Designing a minibinder for an XRE family transcriptional regulator

Our target is an XRE family transcriptional regulator from a Bacillota bacterium.

The target sequence: MNPLADNNQKLPLWMQELLDKVKSITFLADDEEAVFDRCLMAPVICESPLSYDKLEELDEEDDFTRELGKLVNAKWTGTKRELCEKALLLENTFYKIQAGKRLPGRDTIICLSLALGLNVEEAQRLLGYLGYGLSEHIKRDFIIMYCLDKGKSPMEANFILEKCGLRLLGPND

The starting minibinder: YDEEDDEDDDEDDAEAEAEELARIIRAQRAEIEDLEQKAGQSDYDPEDKRLVREMKRFFRKMERRFRRRARRAR

The two are predicted to dock like this:
Amino acid sequence: MNPLADNNQKLPLWMQELLDKVKSITFLADDEEAVFDRCLMAPVICESPLSYDKLEELDEEDDFTRELGKLVNAKWTGTKRELCEKALLLENTFYKIQAGKRLPGRDTIICLSLALGLNVEEAQRLLGYLGYGLSEHIKRDFIIMYCLDKGKSPMEANFILEKCGLRLLGPND
Amino acid sequence: YDEEDDEDDDEDDAEAEAEELARIIRAQRAEIEDLEQKAGQSDYDPEDKRLVREMKRFFRKMERRFRRRARRAR
């Protein structure tokens, strides 16, 4: 029924194996937004999105900003403009995040992680500073974790996400 | 943030966003052109050439979406 199935037989082996594996796994949900719709009470001491609006109380440069800066310095040799372009991120938004004037969204952190070439462990740590995470039980996250592991760019990740009928990354503002 | 503290002009903000989106489009185009060039230069498997062709088609869809967003920002 899916017209793309014929194309899978003629794609590189790694793509065929990924798509076959995604089909064979029973995921909890297609993306993290569907999980939130199912679990209105998780976490139990209900943290509205407001709990992480309090990043300012923790000093904007303590945890997240410091770690992002270390990763950029360690992993990126180009300009910050070029990093944002690869990450599908508006440069103005990136500067506001670094100045502590805006909290980055989950997909913003994912796109930066892919652009910087982070592995899954590094991306999970970065996401974790703001209360986010990737779960292998969510189809979209499973694919993002694959992309991190294989060093795929945000553009390549979006191609795979589209082939799977999933919400794309960026451009983030 | 923005170094233009003399005016609060939505037109300037919209133009800056449109320029940023255009830069993203150019960078993504350069990435796919690099992949296309590499696929054409070696004994690539036909499957790799097909993958690049499909990625190029996908990128054209994304390019249109970015351009529409850039026009609305103005």
């Amino acid at each position: 029924m899916n017209p793309l199935a014929d194309n899978n037989q003629k794609l590189p082996l790694w793509m065929q194996e990924l798509l076959d594996k995604v089909k064979s796994i029973t995921f909890l949900a297609d993306d993290e937004e569907a999980v939130f719709d199912r679990c209105l009470m998780a976490p139990v001491i209900c943290e509205s999105p407001l709990s992480y609006d309090k990043l300012e109380e923790l000093d904007e440069e303590d945890d997240f900003t410091r770690e992002l800066g270390k990763l950029v310095n360690a992993k990126w040799t180009g300009t910050k403009r070029e990093l944002c372009e690869k990450a599908l991120l508006l440069e103005n938004t990136f500067y506001k995040i670094q100045a502590g004037k805006r909290l980055p969204g989950r997909d913003t952190i994912i796109c930066l992680s892919l652009a910087l070439g982070l592995n899954v462990e590094e991306a999970q740590r970065l996401l974790g500073y703001l209360g986010y995470g990737l779960s292998e039980h969510i189809k979209r996250d499973f694919i993002i974790m694959y992309c991190l592991d294989k060093g795929k760019s945000p553009m390549e990740a979006n191609f795979i996400l589209e082939k799977c009928g999933l919400r794309l990354l960026g451009p983030n503002d | 943030y923005d170094e233009e503290d003399d005016e609060d002009d939505d037109e300037d903000d919209a133009e800056a966003e449109a320029e940023e989106l255009a830069r993203i489009i150019r960078a993504q185009r350069a990435e796919i052109e690099d992949l296309e060039q590499k696929a054409g230069q070696s004994d690539y498997d036909p499957e790799d050439k097909r993958l690049v062709r499909e990625m190029k088609r996908f990128f054209r869809k994304m390019e249109r979406r970015f351009r529409r967003r850039a026009r609305r920002a103005r």

Nothing here is measured in the laboratory; every structure and every effect on binding is a computational prediction.

We begin with I24F, which our computational screen predicts to weaken binding sharply. I24 sits in the binder's first helix and packs against L88 in a target loop. With phenylalanine there, the model finds no reliable way to dock the binder. Both side chains are hydrophobic, so the likely difficulty is shape: a rigid ring may not fit where isoleucine does. The starting design remains the current lead.

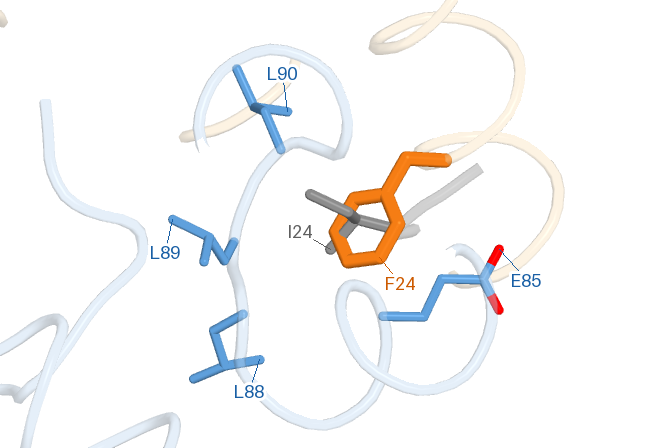
I24F beside target E85, L88, L89 and L90, with the old side chain gray, the new one orange and target residues blue, as in all the close-ups. In every panel, a dashed line is a polar contact in that particular model; the text follows the consensus of the predictions, so the two can differ.

The M55Y variant, set against the current lead, is predicted to be a much weaker binder. M55, in the second helix, lies against target E156 and F159. Tyrosine keeps only F159. Elsewhere, binder I32 loses target M155 and R69 leaves P171, and new polar contacts with the target's N172 and D173 do not compensate. Perhaps methionine's flexible chain fits this surface in a way a ring cannot.

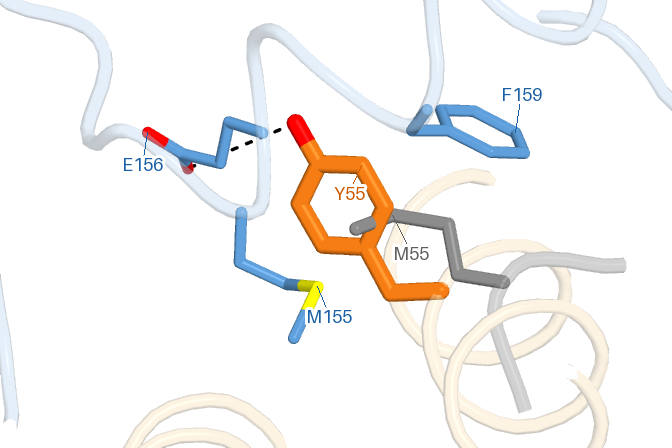
M55Y with target M155, E156 and F159.

The A14K/M55F variant should bind far less tightly than the current lead. Binder A14, in the first helix, has no lasting contact with the target, while M55 is the residue we just saw against E156 and F159. The pair yields no trustworthy complex. A second aromatic ring at 55 is the natural suspect, although we cannot separate its effect from the lysine's.

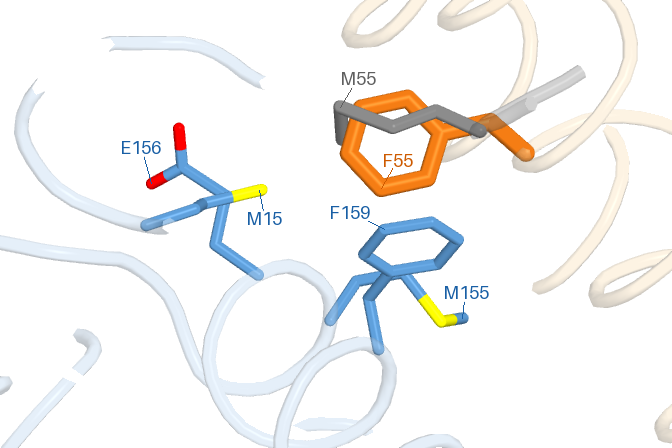
M55F, from A14K/M55F, with target M15, M155, E156 and F159.

Once E17Y is made, the predicted interaction is badly undermined. E17, in the first helix, rests on target L90. You might expect tyrosine to make a good partner for a leucine, yet the model can no longer place the binder with confidence. The contacts do not tell us why.

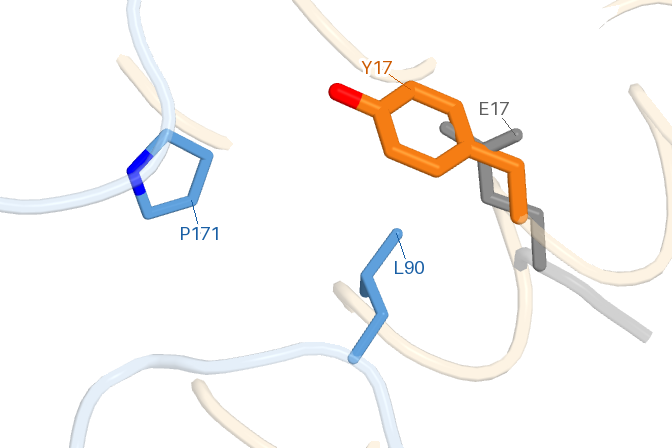
E17Y with target L90 and P171.

In this model, E47Y appears to leave the binder better at binding the target. Position 47 is in the loop between the binder's helices, where glutamate lies along target K10, L11 and P12. Tyrosine finds different partners, packing against W14 and E156 and hydrogen bonding to K152 and E156. Its neighbor P46 now packs on W14 too, and hydrogen bonds to it through the backbone. Tyrosine plausibly suits this site because it offers a ring to the tryptophan and a hydroxyl to the charged residues. We carry E47Y forward as the current lead.

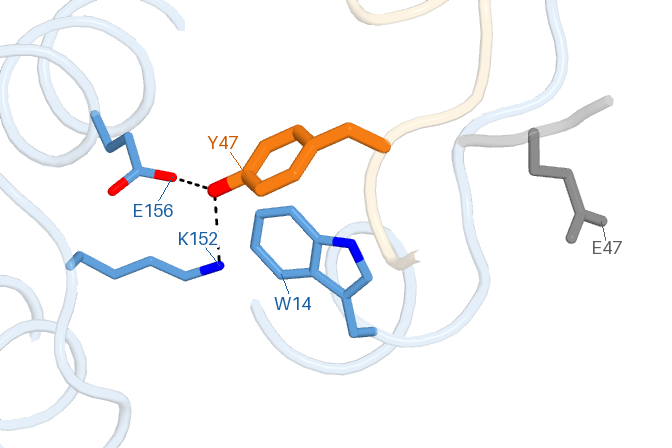
E47Y with target W14, K152 and E156, the old binder superimposed on the new pose.

Our screen predicts that M55V greatly weakens binding. Methionine's packing against target E156 and F159 gives way to an uncertain pose. Valine is hydrophobic, but it is short and branches close to the backbone, which also makes it less comfortable in a helix. Since both a larger and a smaller residue do poorly alone, this position seems to need methionine's particular reach and flexibility.

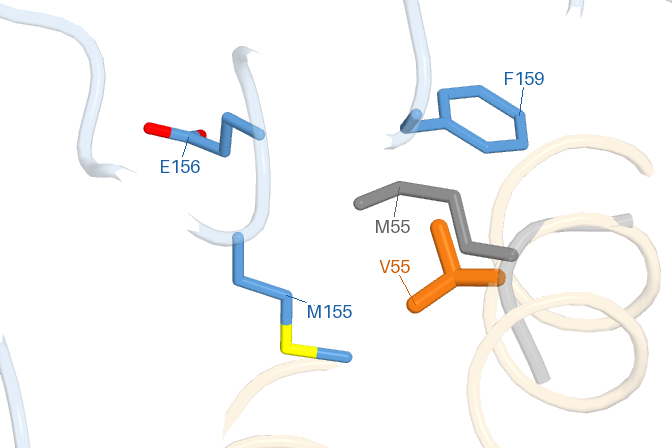
M55V with target M155, E156 and F159.

Set against the current lead, Y47R/R65Y is a weaker binder in the prediction. Arginine at 47 returns to target K10, L11 and P12, where the glutamate used to lie. The tyrosine's contacts with W14, K152 and E156 disappear, as do those of binder P46 with W14. In the second helix, R65 only grazes target L168 and G170, and its replacement makes no stable contact. The loss probably comes from the loop, though the pair does not prove it. We keep Y47.

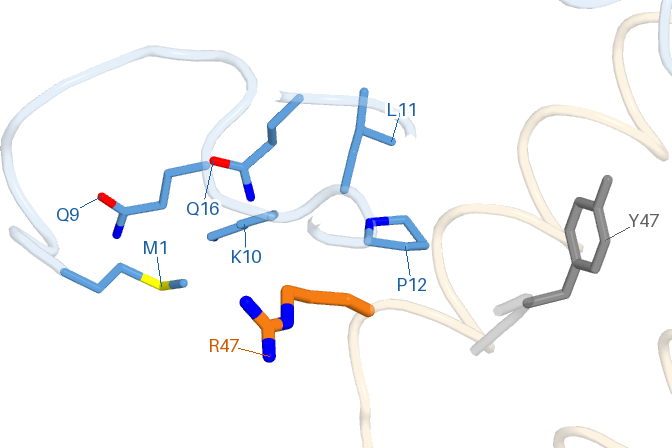
Y47R, from Y47R/R65Y, with target M1, Q9, K10, L11, P12 and Q16, the old binder superimposed on the new pose.

The D48K/M55S variant is expected to bind much less tightly than the current lead. D48, in the binder's loop, just brushes target P12, and lysine reverses its charge. Serine at 55 removes most of the side chain that meets E156 and F159. No dependable pose emerges. Either mutation could contribute, but the result fits the earlier sensitivity of M55.

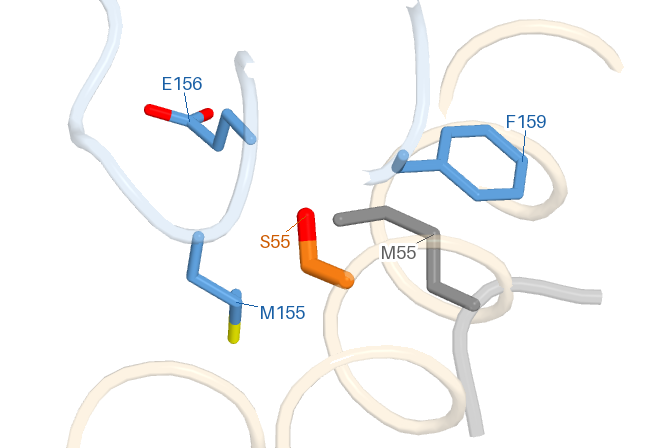
M55S, from D48K/M55S, with target M155, E156 and F159, the variant superimposed on the earlier design's pose.

With F66H made, the modelled interaction is severely undermined. F66, late in the second helix, packs on P171 in the target's C-terminal tail, and histidine hardly reaches that proline. Binder F59 gains contact with target M155, but R23 and Q28 both lose their hold on target E85. Proline rings pack well against broad nonpolar surfaces, and histidine is probably too polar to provide one.

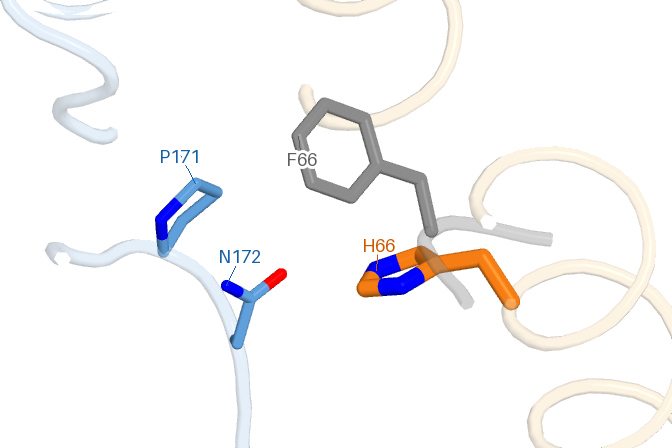
F66H with target P171 and N172.

At the same position, F66W appears in this model to leave the binder no better or worse at binding. Tryptophan packs on target P171 just as phenylalanine does. Binder E20 moves away from the like charge of target E91, and R69 stops packing on target D173. So there seems to be room for a larger ring, but no reward for it, and F66 stays.

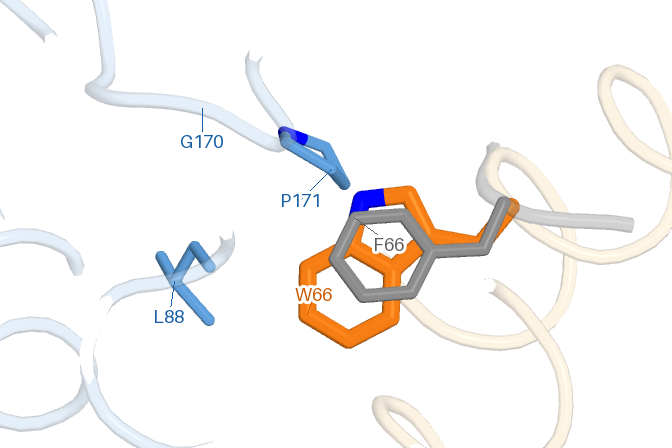
F66W with target L88, G170 and P171.

In our screen, I32F is predicted to weaken binding substantially. I32, in the first helix, packs against M155 on a target helix. The phenylalanine variant has no convincing bound pose. As at position 24, we can infer that an aromatic ring is a poor substitute for a compact aliphatic side chain.

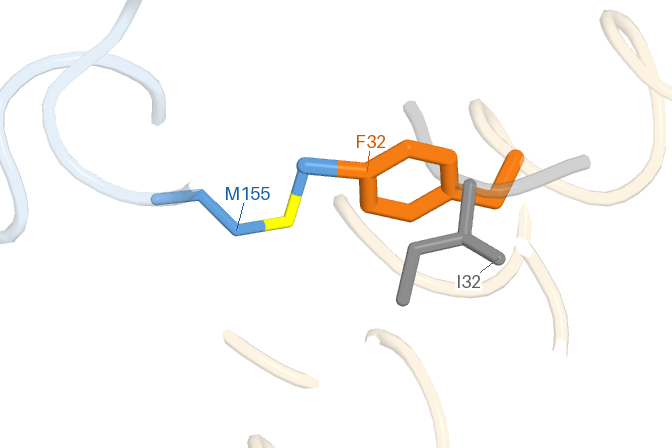
I32F with target M155.

R50M/F58Q, compared with the current lead, is computed to be a far weaker binder. Both positions are in the second helix. R50 only skims target Q9 and K10, and methionine there packs on K10. F58 is much more involved, lying across target N158, F159, E162 and L168, of which glutamine keeps only F159 and E162. Binder E54 also loses its salt bridge to target K163, and M62 leaves L168. Losing the broad ring is the likelier cause, although neither mutation is tested alone.

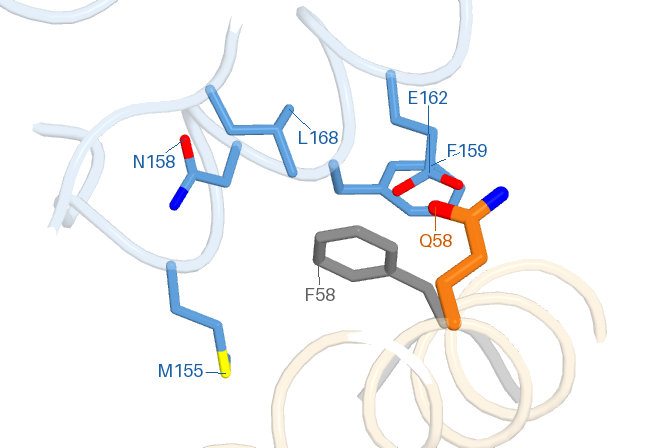
F58Q, from R50M/F58Q, with target M155, N158, F159, E162 and L168.

The I32K variant should bind the target far less tightly than the current lead. Isoleucine's contact with target M155 is replaced by a complex the model cannot settle on. Lysine brings a charge to a nonpolar contact, which may be costly to bury. Together with I32F, this suggests that both shape and polarity matter here.

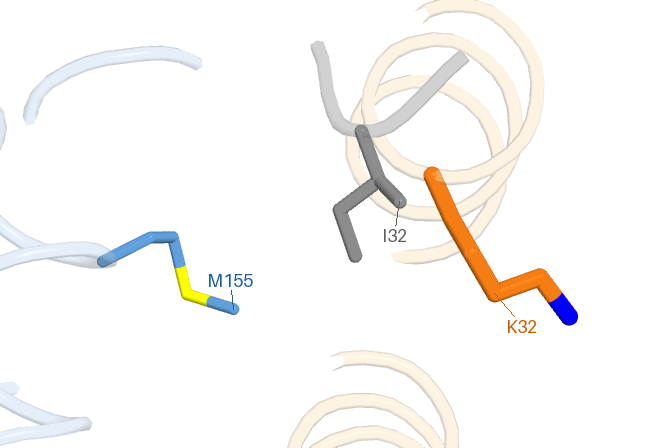
I32K with target M155.

Once Q28E/F58K is made, the predicted interaction is strongly undermined. Q28, in the first helix, packs on target L88 and M155 and hydrogen bonds to the backbone of E85. Ordinary charged glutamate lacks glutamine's hydrogen-bond donor. Lysine at 58, meanwhile, removes the ring that spans target N158, F159, E162 and L168. There is no reliable pose, and we cannot divide the blame.

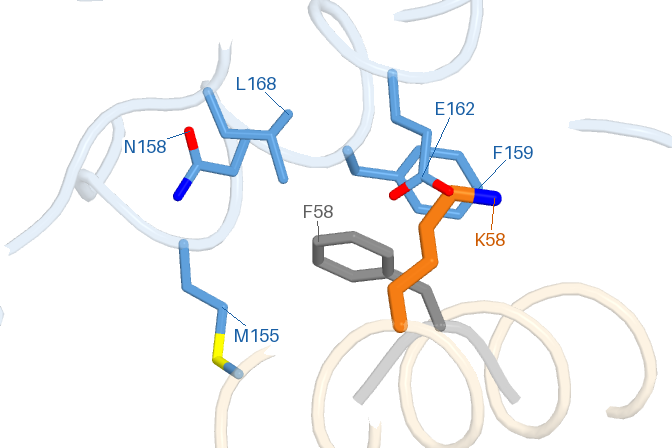
F58K, from Q28E/F58K, with target M155, N158, F159, E162 and L168.

In this model, I32L/F66L leaves the binder about as good at binding as before. L32 still packs on target M155 and L66 on P171, although binder Q28 loses its hydrogen bond to E85 and R69 its salt bridge and packing with D173. It seems that 32 accepts another aliphatic residue of the same size, and that 66 needs a hydrophobic surface without requiring an aromatic one. With no gain, the current lead stays as it is.

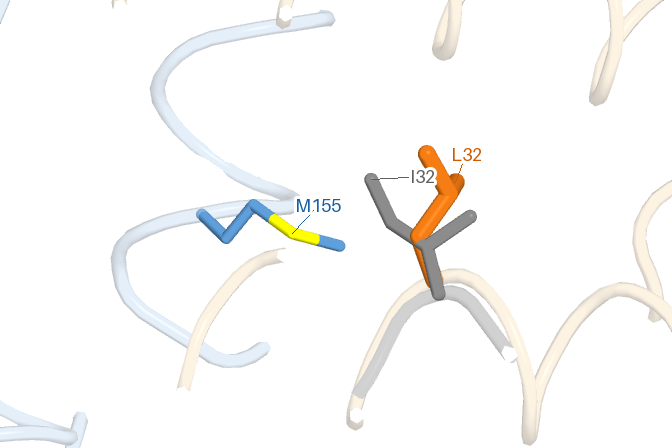
I32L, from I32L/F66L, with target M155.

The screen predicts that E31F weakens binding. E31, in the first helix, hydrogen bonds to target S153 and packs on M155, despite sitting near the like charge of E156. Phenylalanine removes that repulsion and packs on E156, but gives up S153 and M155. Binder I32 also loses M155, R23 stops packing on E85, and P46 stops packing on W14. Apparently the glutamate's contacts are worth more than its charge costs.

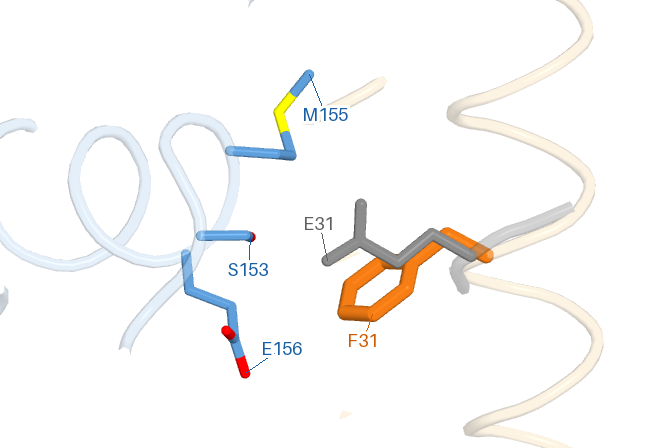
E31F with target S153, M155 and E156.

The E20S/R69M variant, set against the current lead, is predicted to be a stronger binder. E20, in the first helix, packs on target L90 and E91, putting acid beside acid. Serine keeps the L90 contact and the hydrogen bond to the E91 backbone, without the charge. In the second helix, R69 hydrogen bonds to the backbone of target P171 and forms a salt bridge with D173. Methionine gives those up and packs along P171, N172 and D173, while binder R72 picks up a salt bridge to D173 and R65 hydrogen bonds to N172.

There are losses too: binder Q28's hydrogen bond to E85 and P46's packing on W14. Relief of repulsion and better packing on the tail are both plausible explanations, and we cannot credit either mutation alone. Both are carried forward.

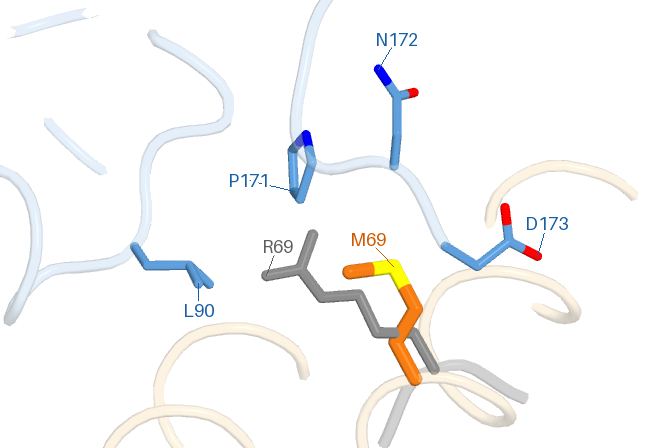
R69M, from E20S/R69M, with target L90, P171, N172 and D173.

That makes E20S/E47Y/R69M our best design overall, with a confidently modelled interface and far stronger predicted binding than the start.

The final sequence: YDEEDDEDDDEDDAEAEAESLARIIRAQRAEIEDLEQKAGQSDYDPYDKRLVREMKRFFRKMERRFRRMARRAR

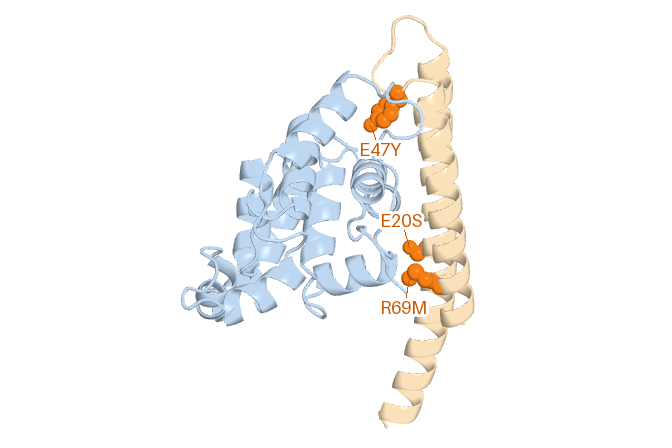
The final complex, with the target pale blue, the binder pale orange and the side chains that differ from the start as orange spheres.

So what does this target want from a binder? The predictions favor closely fitted hydrophobic packing. In the binder's first helix, that means isoleucine at 24 against target L88, and isoleucine or leucine at 32 against M155. In the second, it means methionine at 55 against F159 and, judging from paired mutations, phenylalanine at 58 reaching from F159 to L168. Position 66 is more forgiving, accepting phenylalanine, tryptophan or leucine against P171.

Around that core, the predictions favor tyrosine at 47, linking target W14 with K152 and E156, and glutamate at 31, hydrogen bonding to S153. They also favor, as a pair, a small neutral serine at 20 beside target E91 and methionine at 69 along the tail, with nearby arginines meeting D173.

They argue against aromatic rings at 17, 24, 31, 32 and 55, against shortening 55, and against polar or charged replacements at 32, 66 and probably 58. On this surface, a larger hydrophobic side chain appears to help only where its shape and chemistry match the residues it meets.